# Single-residue variants of a minibinder against translation initiation factor IF-3

The starting design was an 81-residue helical minibinder that laid its first two helices against translation initiation factor IF-3. All structures and outcomes described here were computed, so the effects on binding, however reasonable, remain unmeasured predictions.

Target sequence: MNIIKKGFLMNEEIREKEVRVIAEDGEQLGVIPTSEALKRAEEKELDLVMIAPTGKPPVCKIMNYGKFIYEQTKKDKEAKKKQKVINVKEIRLSATIEEHDIGIKANNARKFLKAEDKVKVTVRFRGREMEHSNVVGNKILKTFLSKVEDVCVVEKPARLEGKNMTMVLAPRK

Starting design: GEEEKAEKIKEVYRTYIKDAFERNKHNFNEELKEAILRDLLSITHLLAFDIESEEIKEKLKQAAKEMLDEVEEEALAAQNQ

Backbone model:
Amino acid sequence: MNIIKKGFLMNEEIREKEVRVIAEDGEQLGVIPTSEALKRAEEKELDLVMIAPTGKPPVCKIMNYGKFIYEQTKKDKEAKKKQKVINVKEIRLSATIEEHDIGIKANNARKFLKAEDKVKVTVRFRGREMEHSNVVGNKILKTFLSKVEDVCVVEKPARLEGKNMTMVLAPRK
Amino acid sequence: GEEEKAEKIKEVYRTYIKDAFERNKHNFNEELKEAILRDLLSITHLLAFDIESEEIKEKLKQAAKEMLDEVEEEALAAQNQ
Repeated sequence: MNIIKKGFLMNEEIREKEVRVIAEDGEQLGVIPTSEALKRAEEKELDLVMIAPTGKPPVCKIMNYGKFIYEQTKKDKEAKKKQKVINVKEIRLSATIEEHDIGIKANNARKFLKAEDKVKVTVRFRGREMEHSNVVGNKILKTFLSKVEDVCVVEKPARLEGKNMTMVLAPRK
Repeated sequence: GEEEKAEKIKEVYRTYIKDAFERNKHNFNEELKEAILRDLLSITHLLAFDIESEEIKEKLKQAAKEMLDEVEEEALAAQNQ
């Protein structure tokens, strides 16, 4: 079995008898037994994380590893957002919507698409409306798309999922 | 603030490099130097994560490289004994 291991060795994974420990506040605790380092981490409800494995002894830090990963992931997502901000707006249509009202809803979608947002268009079916859902839903969405096709491309084609038929439109580049 | 934190991180570099030098001064080679550098950069990553200044982070990485180069020179001198 091939297991791809990512991240740092930590806690019970550390097999060295002694480690150099950096406390959570950044102060060096020196070289101490691994069992003592684990006890110190557990007392603070933190992790012992091996940050420099080739050292003799290895260097470990007492830290909240889960919080570190969460914050690193959050910073990565925020940096990506600054380069391009895309929101998805939902527009819901009843299965009985008439063409005039499709136009009104499509105009709202046009505003979102021009603002560089994606639009999720959903046709909702109730009760007996499900009997013709594929035909009715596709007709409604085809009409809707015809009113905004100059400003968008279909990112996800129409698909019936339970009581909803949904398509996703992206701004035309 | 971030300058004081950077100085604490540099002290971790000094301790780590000193220990590595003392254990290996008669057997210091390029493979060991590269391993030490990788560890120093890992130390930087985990200890300097909450430093917002990219300039300070780059100065830390550069300081680690310079400290390692200096120890390499000392190791080569020790190997002439």

Binder helix 1 crossed the target's strands at Arg20, Ile22 and Val59 and reached the loop residues Gln28 and Lys56. Helix 2 ran from the target loop around Thr54, over Ile51 and Met63, to a target helix bearing Phe68 and Gln72, which the following binder loop also touched. Each mutant carried one edit and was compared with the parent, meaning the best design up to that point.

(1) R23A shortened Arg23 of binder helix 1, which had rested against target Lys56 and hydrogen-bonded to its backbone. The mutant scored far above the starting design and became the parent. Ala23 still touched Lys56, although that hydrogen bond disappeared, as did those from binder Tyr16 and Ser42 to the target backbone. Removing a positive charge beside a lysine may have outweighed these losses.

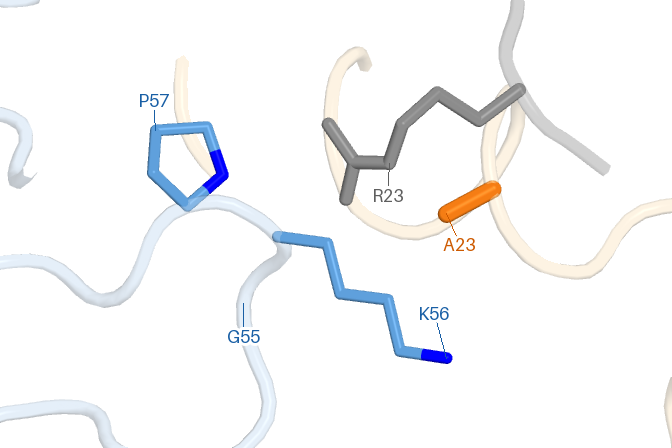
R23A beside target Gly55, Lys56 and Pro57, with the old side chain in gray, the new one in orange and target residues in blue. Throughout, dashed lines are the polar contacts of just the one model drawn; the description keeps to bonds found in a majority of the models.

(2) E11N replaced Glu11 of binder helix 1, whose backbone had hydrogen-bonded to target Gln28. The mutant scored about level with the parent and was not kept. Asn11 only grazed Gln28, suggesting that neither the bond nor the negative charge contributed much.

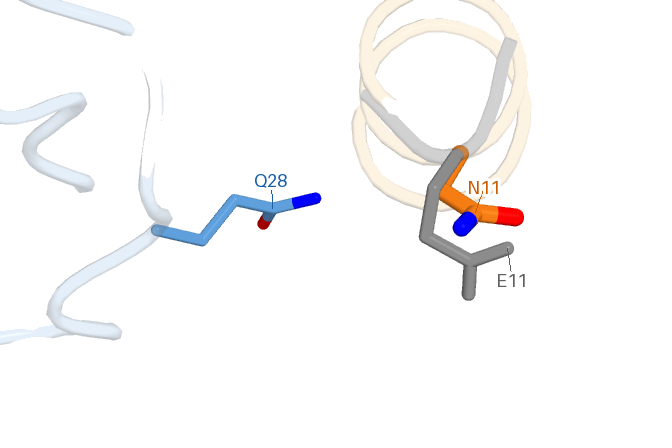
E11N shown with target Gln28.

(3) D39W put tryptophan in place of Asp39 in binder helix 2. The aspartate had lain against target Ala52, Pro53 and Thr54, hydrogen-bonding to both the backbone and side chain of Thr54. By the model, this mutant was far less likely to bind, and Asp39 was retained. No reliable pose emerged, but a bulky indole probably could neither fit against this loop nor replace the carboxylate as a hydrogen-bond acceptor.

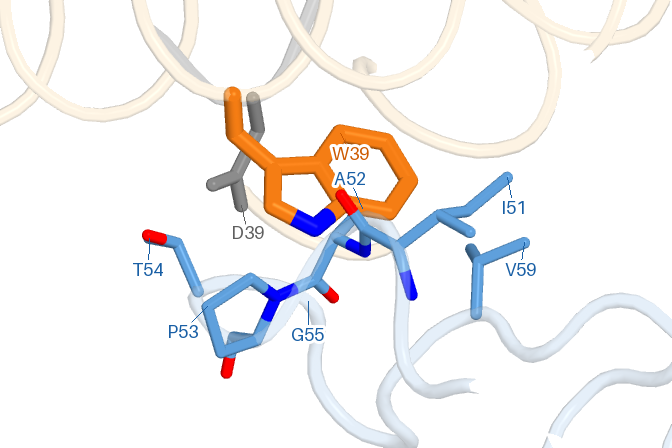
D39W laid onto the parent's pose, with target Ile51 through Gly55 and Val59.

(4) V12Y enlarged Val12 of binder helix 1, which had sat against target Ile22 and Gln28. The mutant scored far below the parent and was dropped. It could not be placed on the target with confidence, possibly because a space suited to valine had no room for a phenol ring.

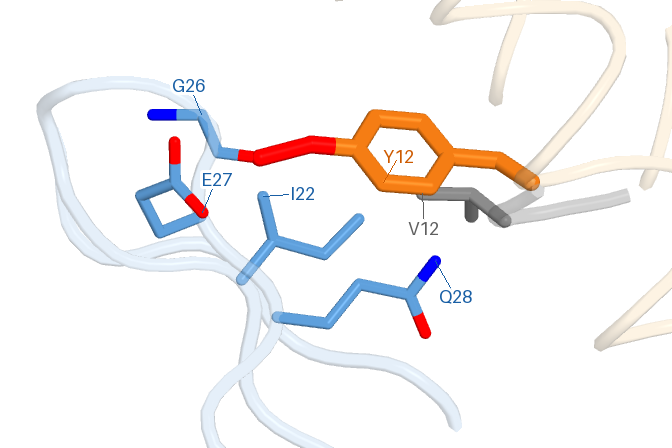
V12Y with target Ile22, Gly26, Glu27 and Gln28.

(5) S42I altered Ser42 of binder helix 2, then in only marginal contact with target Phe8 and Ile51. Binding became far less likely, by the model, and serine stayed. Ile42 met target Ile3 and Phe8, but binder Asp39 lost its packing and backbone hydrogen bond with target Thr54, and binder Lys57 came near target Lys75. The branched side chain may have displaced helix 2, gaining hydrophobic contact at the expense of the hold on the loop.

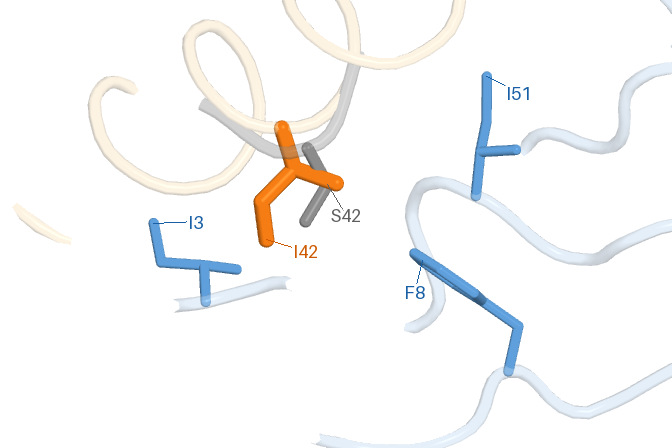
S42I with target Ile3, Phe8 and Ile51.

(6) T15I removed the hydroxyl of Thr15 in binder helix 1, a residue that had leaned on target Arg20 and hydrogen-bonded to Gln28. This mutant scored below the parent and was set aside. Ile15 kept the Arg20 contact but lost the bond to Gln28, which was the likely cost. Elsewhere, binder Tyr16 regained its bond to the backbone of target Gly55, and binder Lys57 again approached target Lys75.

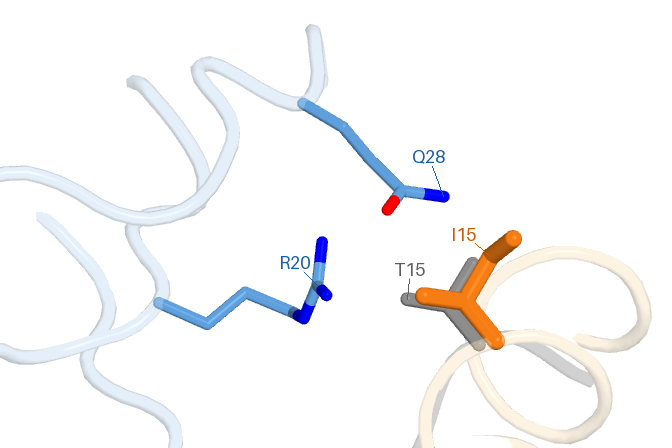
T15I with target Arg20 and Gln28.

(7) E11L placed a hydrophobic side chain at binder Glu11, whose link to target Gln28 had run through its own backbone. The model found binding about as likely as before, and the parent stood. Leu11 preserved the hydrogen bond, as might be expected of a main-chain interaction.

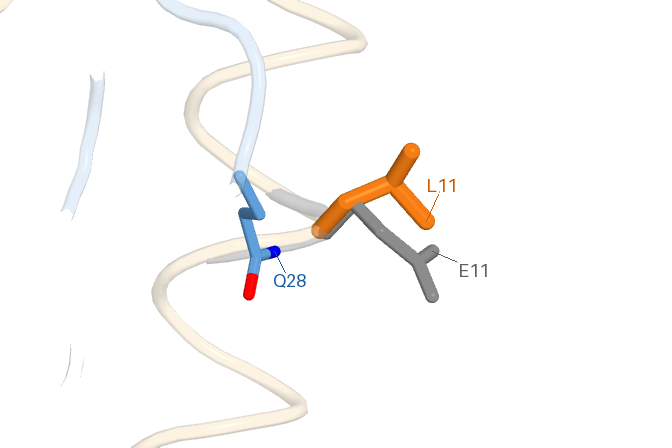
E11L shown with target Gln28.

(8) E11D kept the charge of binder Glu11, the backbone partner of target Gln28, while shortening it by one methylene. The mutant scored roughly the same as the parent and was not adopted. Asp11 scarcely reached Gln28, and the three substitutions together implied that this side chain mattered little. Binder Lys57 neared target Lys75 here too, so that pairing of like charges alone seemed a poor explanation for earlier declines.

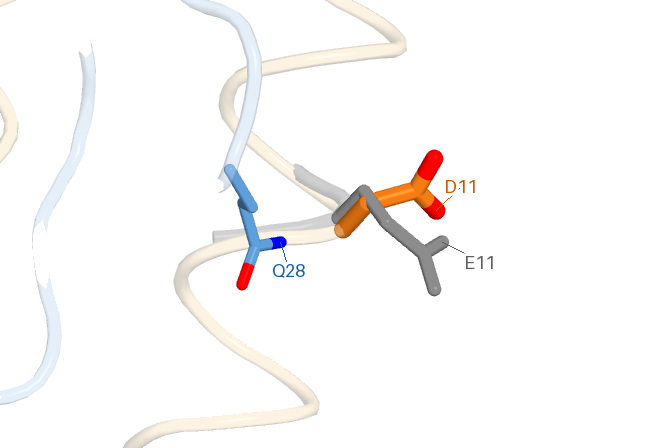
E11D shown with target Gln28.

(9) L47I exchanged Leu47 of binder helix 2, which had lain against target Lys61, for its isomer. The result scored far below the parent, and leucine was retained. Ile47 touched both Lys61 and Ile51 of the target, with binder Lys57 close to target Lys75. These contacts did not explain so large a fall, though branching nearer the backbone may have fitted this helical site poorly.

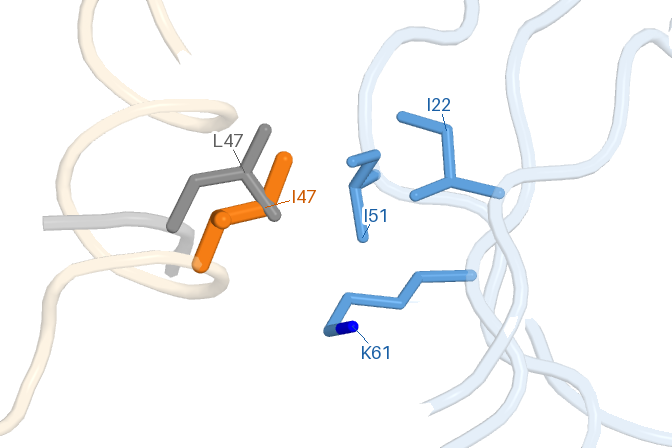
L47I with target Ile22, Ile51 and Lys61.

(10) F49D introduced an acid at Phe49, in the binder loop after helix 2. The phenylalanine had covered target Phe68, Glu71, Gln72 and Lys75, and its backbone had hydrogen-bonded to Lys75. By the model, the mutant was about as likely to bind as the parent, which was kept. Asp49 still touched Phe68, hydrogen-bonded to Gln72 and formed a salt bridge with Lys75, but lay near the negative Glu71. The polar gains apparently balanced that repulsion and the reduced packing.

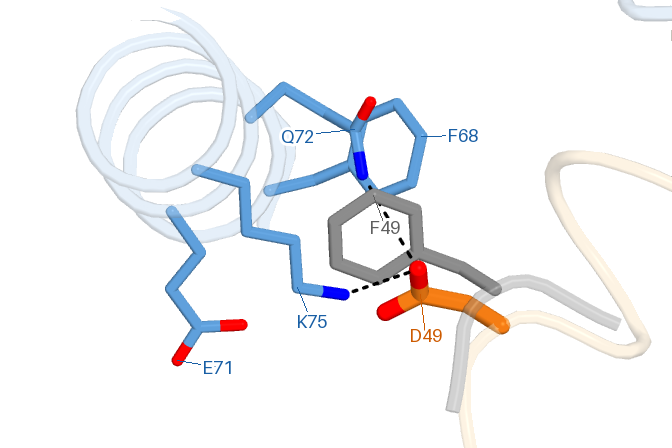
F49D with target Phe68, Glu71, Gln72 and Lys75.

(11) V12F set an aromatic ring without a hydroxyl where binder Val12 had met target Ile22 and Gln28. The model judged binding far less likely, and valine remained. As with tyrosine, no dependable pose was obtained, which pointed to ring size rather than the hydroxyl as the shared difficulty.

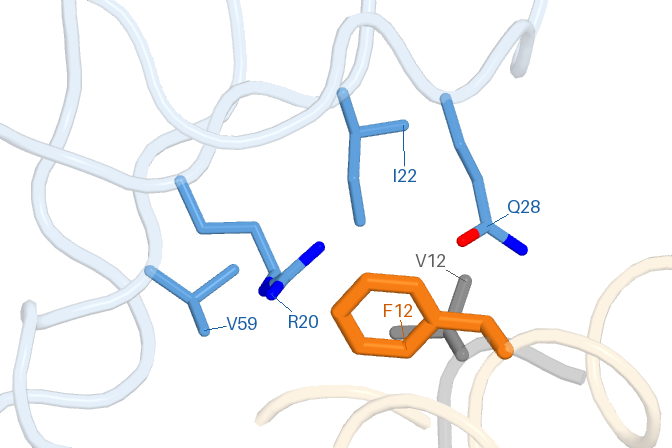
V12F with target Arg20, Ile22, Gln28 and Val59.

(12) Y16L replaced Tyr16 of binder helix 1, which had spanned target Ala52, Thr54, Gly55 and Val59. Scoring far below the parent, the mutant was discarded. Leu16 reached the strand residues Ala52 and Val59 but neither loop residue, so the length and flat face of tyrosine were probably needed to bridge strand and loop.

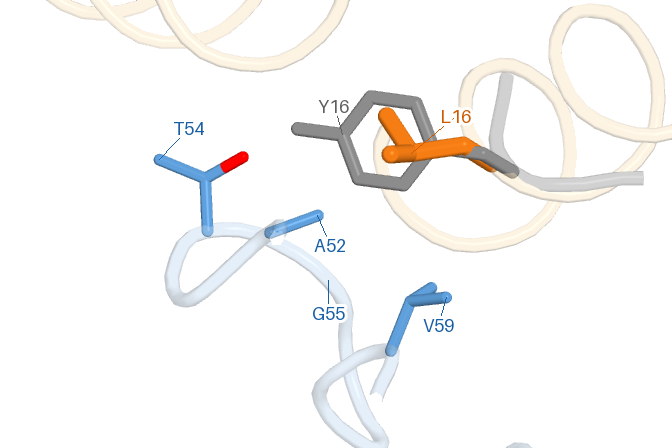
Y16L with target Ala52, Thr54, Gly55 and Val59.

(13) L46V trimmed Leu46 of binder helix 2, which had occupied a hydrophobic patch formed by target Phe8, Ile51, Met63 and Phe68. The mutant scored above the parent, and R23A/L46V was carried forward. Val46 kept all of those partners except Phe68. Binder Ser42 recovered its hydrogen bond to the backbone of target Ile51, while binder Lys57 drew near target Lys75. The smaller side chain may have let helix 2 settle more favorably against the strand.

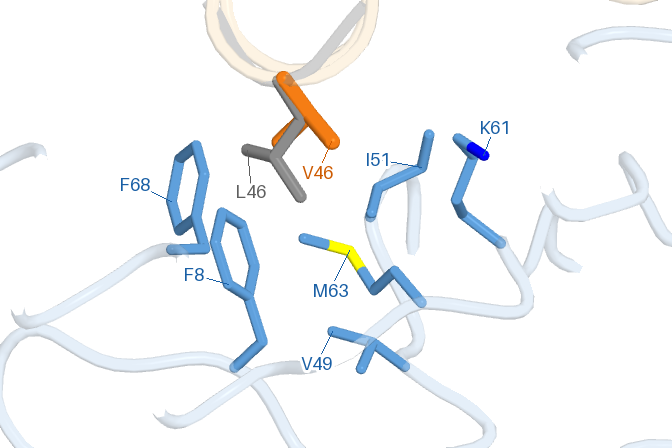
L46V with target Phe8, Val49, Ile51, Lys61, Met63 and Phe68.

(14) N24Y changed Asn24 of binder helix 1, which had made no consistent contact with the target. By the model, this mutant was more likely to bind, and R23A/N24Y/L46V became the parent. Tyr24 lay against target Thr54 and Lys56 and hydrogen-bonded to the Thr54 backbone. Meanwhile, binder Tyr16 lost contact with target Val59, binder Leu47 with target Ile51, and binder Asp39 gave up its bond to the Thr54 side chain. Wider coverage of the loop presumably more than compensated.

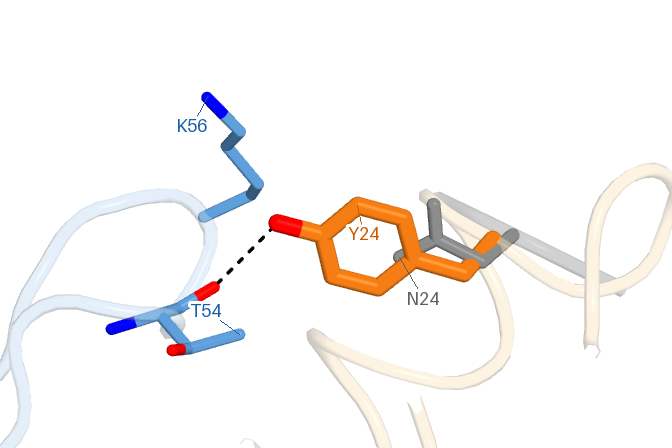
N24Y with target Thr54 and Lys56.

(15) S42A removed the hydroxyl from binder Ser42, which in this parent had hydrogen-bonded to the backbone of target Ile51. The mutant scored on a par with the parent and was not taken forward. Ala42 lost the bond and touched target Phe8 instead. Taken with S42I, made on an earlier parent, this suggested that small size mattered more here than hydrogen bonding.

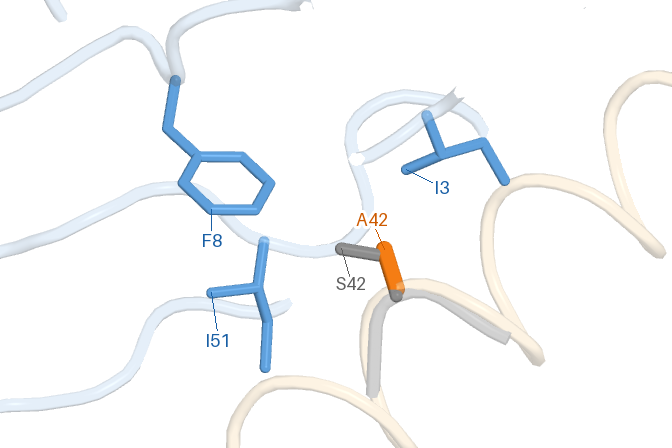
S42A with target Ile3, Phe8 and Ile51.

(16) A35S added a hydroxyl to Ala35 of binder helix 2, which had abutted target Thr54. The modelled likelihood of binding hardly moved, and the parent was unchanged. Ser35 made the same contact, so either small residue appeared to suffice.

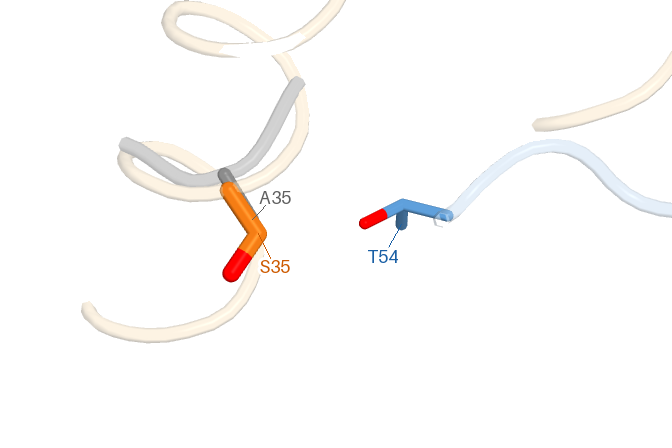
A35S shown with target Thr54.

The best design overall was R23A/N24Y/L46V, which scored far above the starting design and had a confidently predicted interface.

Final design: GEEEKAEKIKEVYRTYIKDAFEAYKHNFNEELKEAILRDLLSITHVLAFDIESEEIKEKLKQAAKEMLDEVEEEALAAQNQ

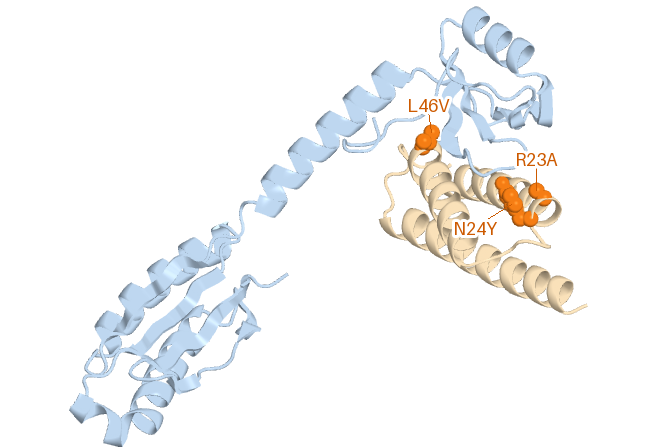
The final complex, with the target in pale blue, the binder in pale orange and the side chains that differ from the start as orange spheres.

Taken together, the predictions favored a binder that held the target's Thr54 to Lys56 loop while fitting compact hydrophobic residues against the neighboring strands. At the loop, they favored aromatic Tyr16 and Tyr24, short, hydrogen-bonding Asp39, and small, neutral Ala23. Over the strands, they favored binder Val12 at target Ile22, binder Val46 in the Phe8, Ile51 and Met63 patch, and binder Leu47 at target Lys61, along with a small residue at position 42 and Thr15 to bond with target Gln28. Binder Asp19, Ile43 and His45 also engaged the target, at Arg20, Ile51 and Gln72 respectively, but were never varied. Binder positions 11, 35 and 49 tolerated the substitutions tried. In the binder, the predictions disfavored arginine at 23, aromatic rings at 12, tryptophan at 39, leucine at 16, and isoleucine at 15, 42 or 47. Added aromatic bulk was predicted to help only at position 24, where it extended the interface from a previously unengaged site.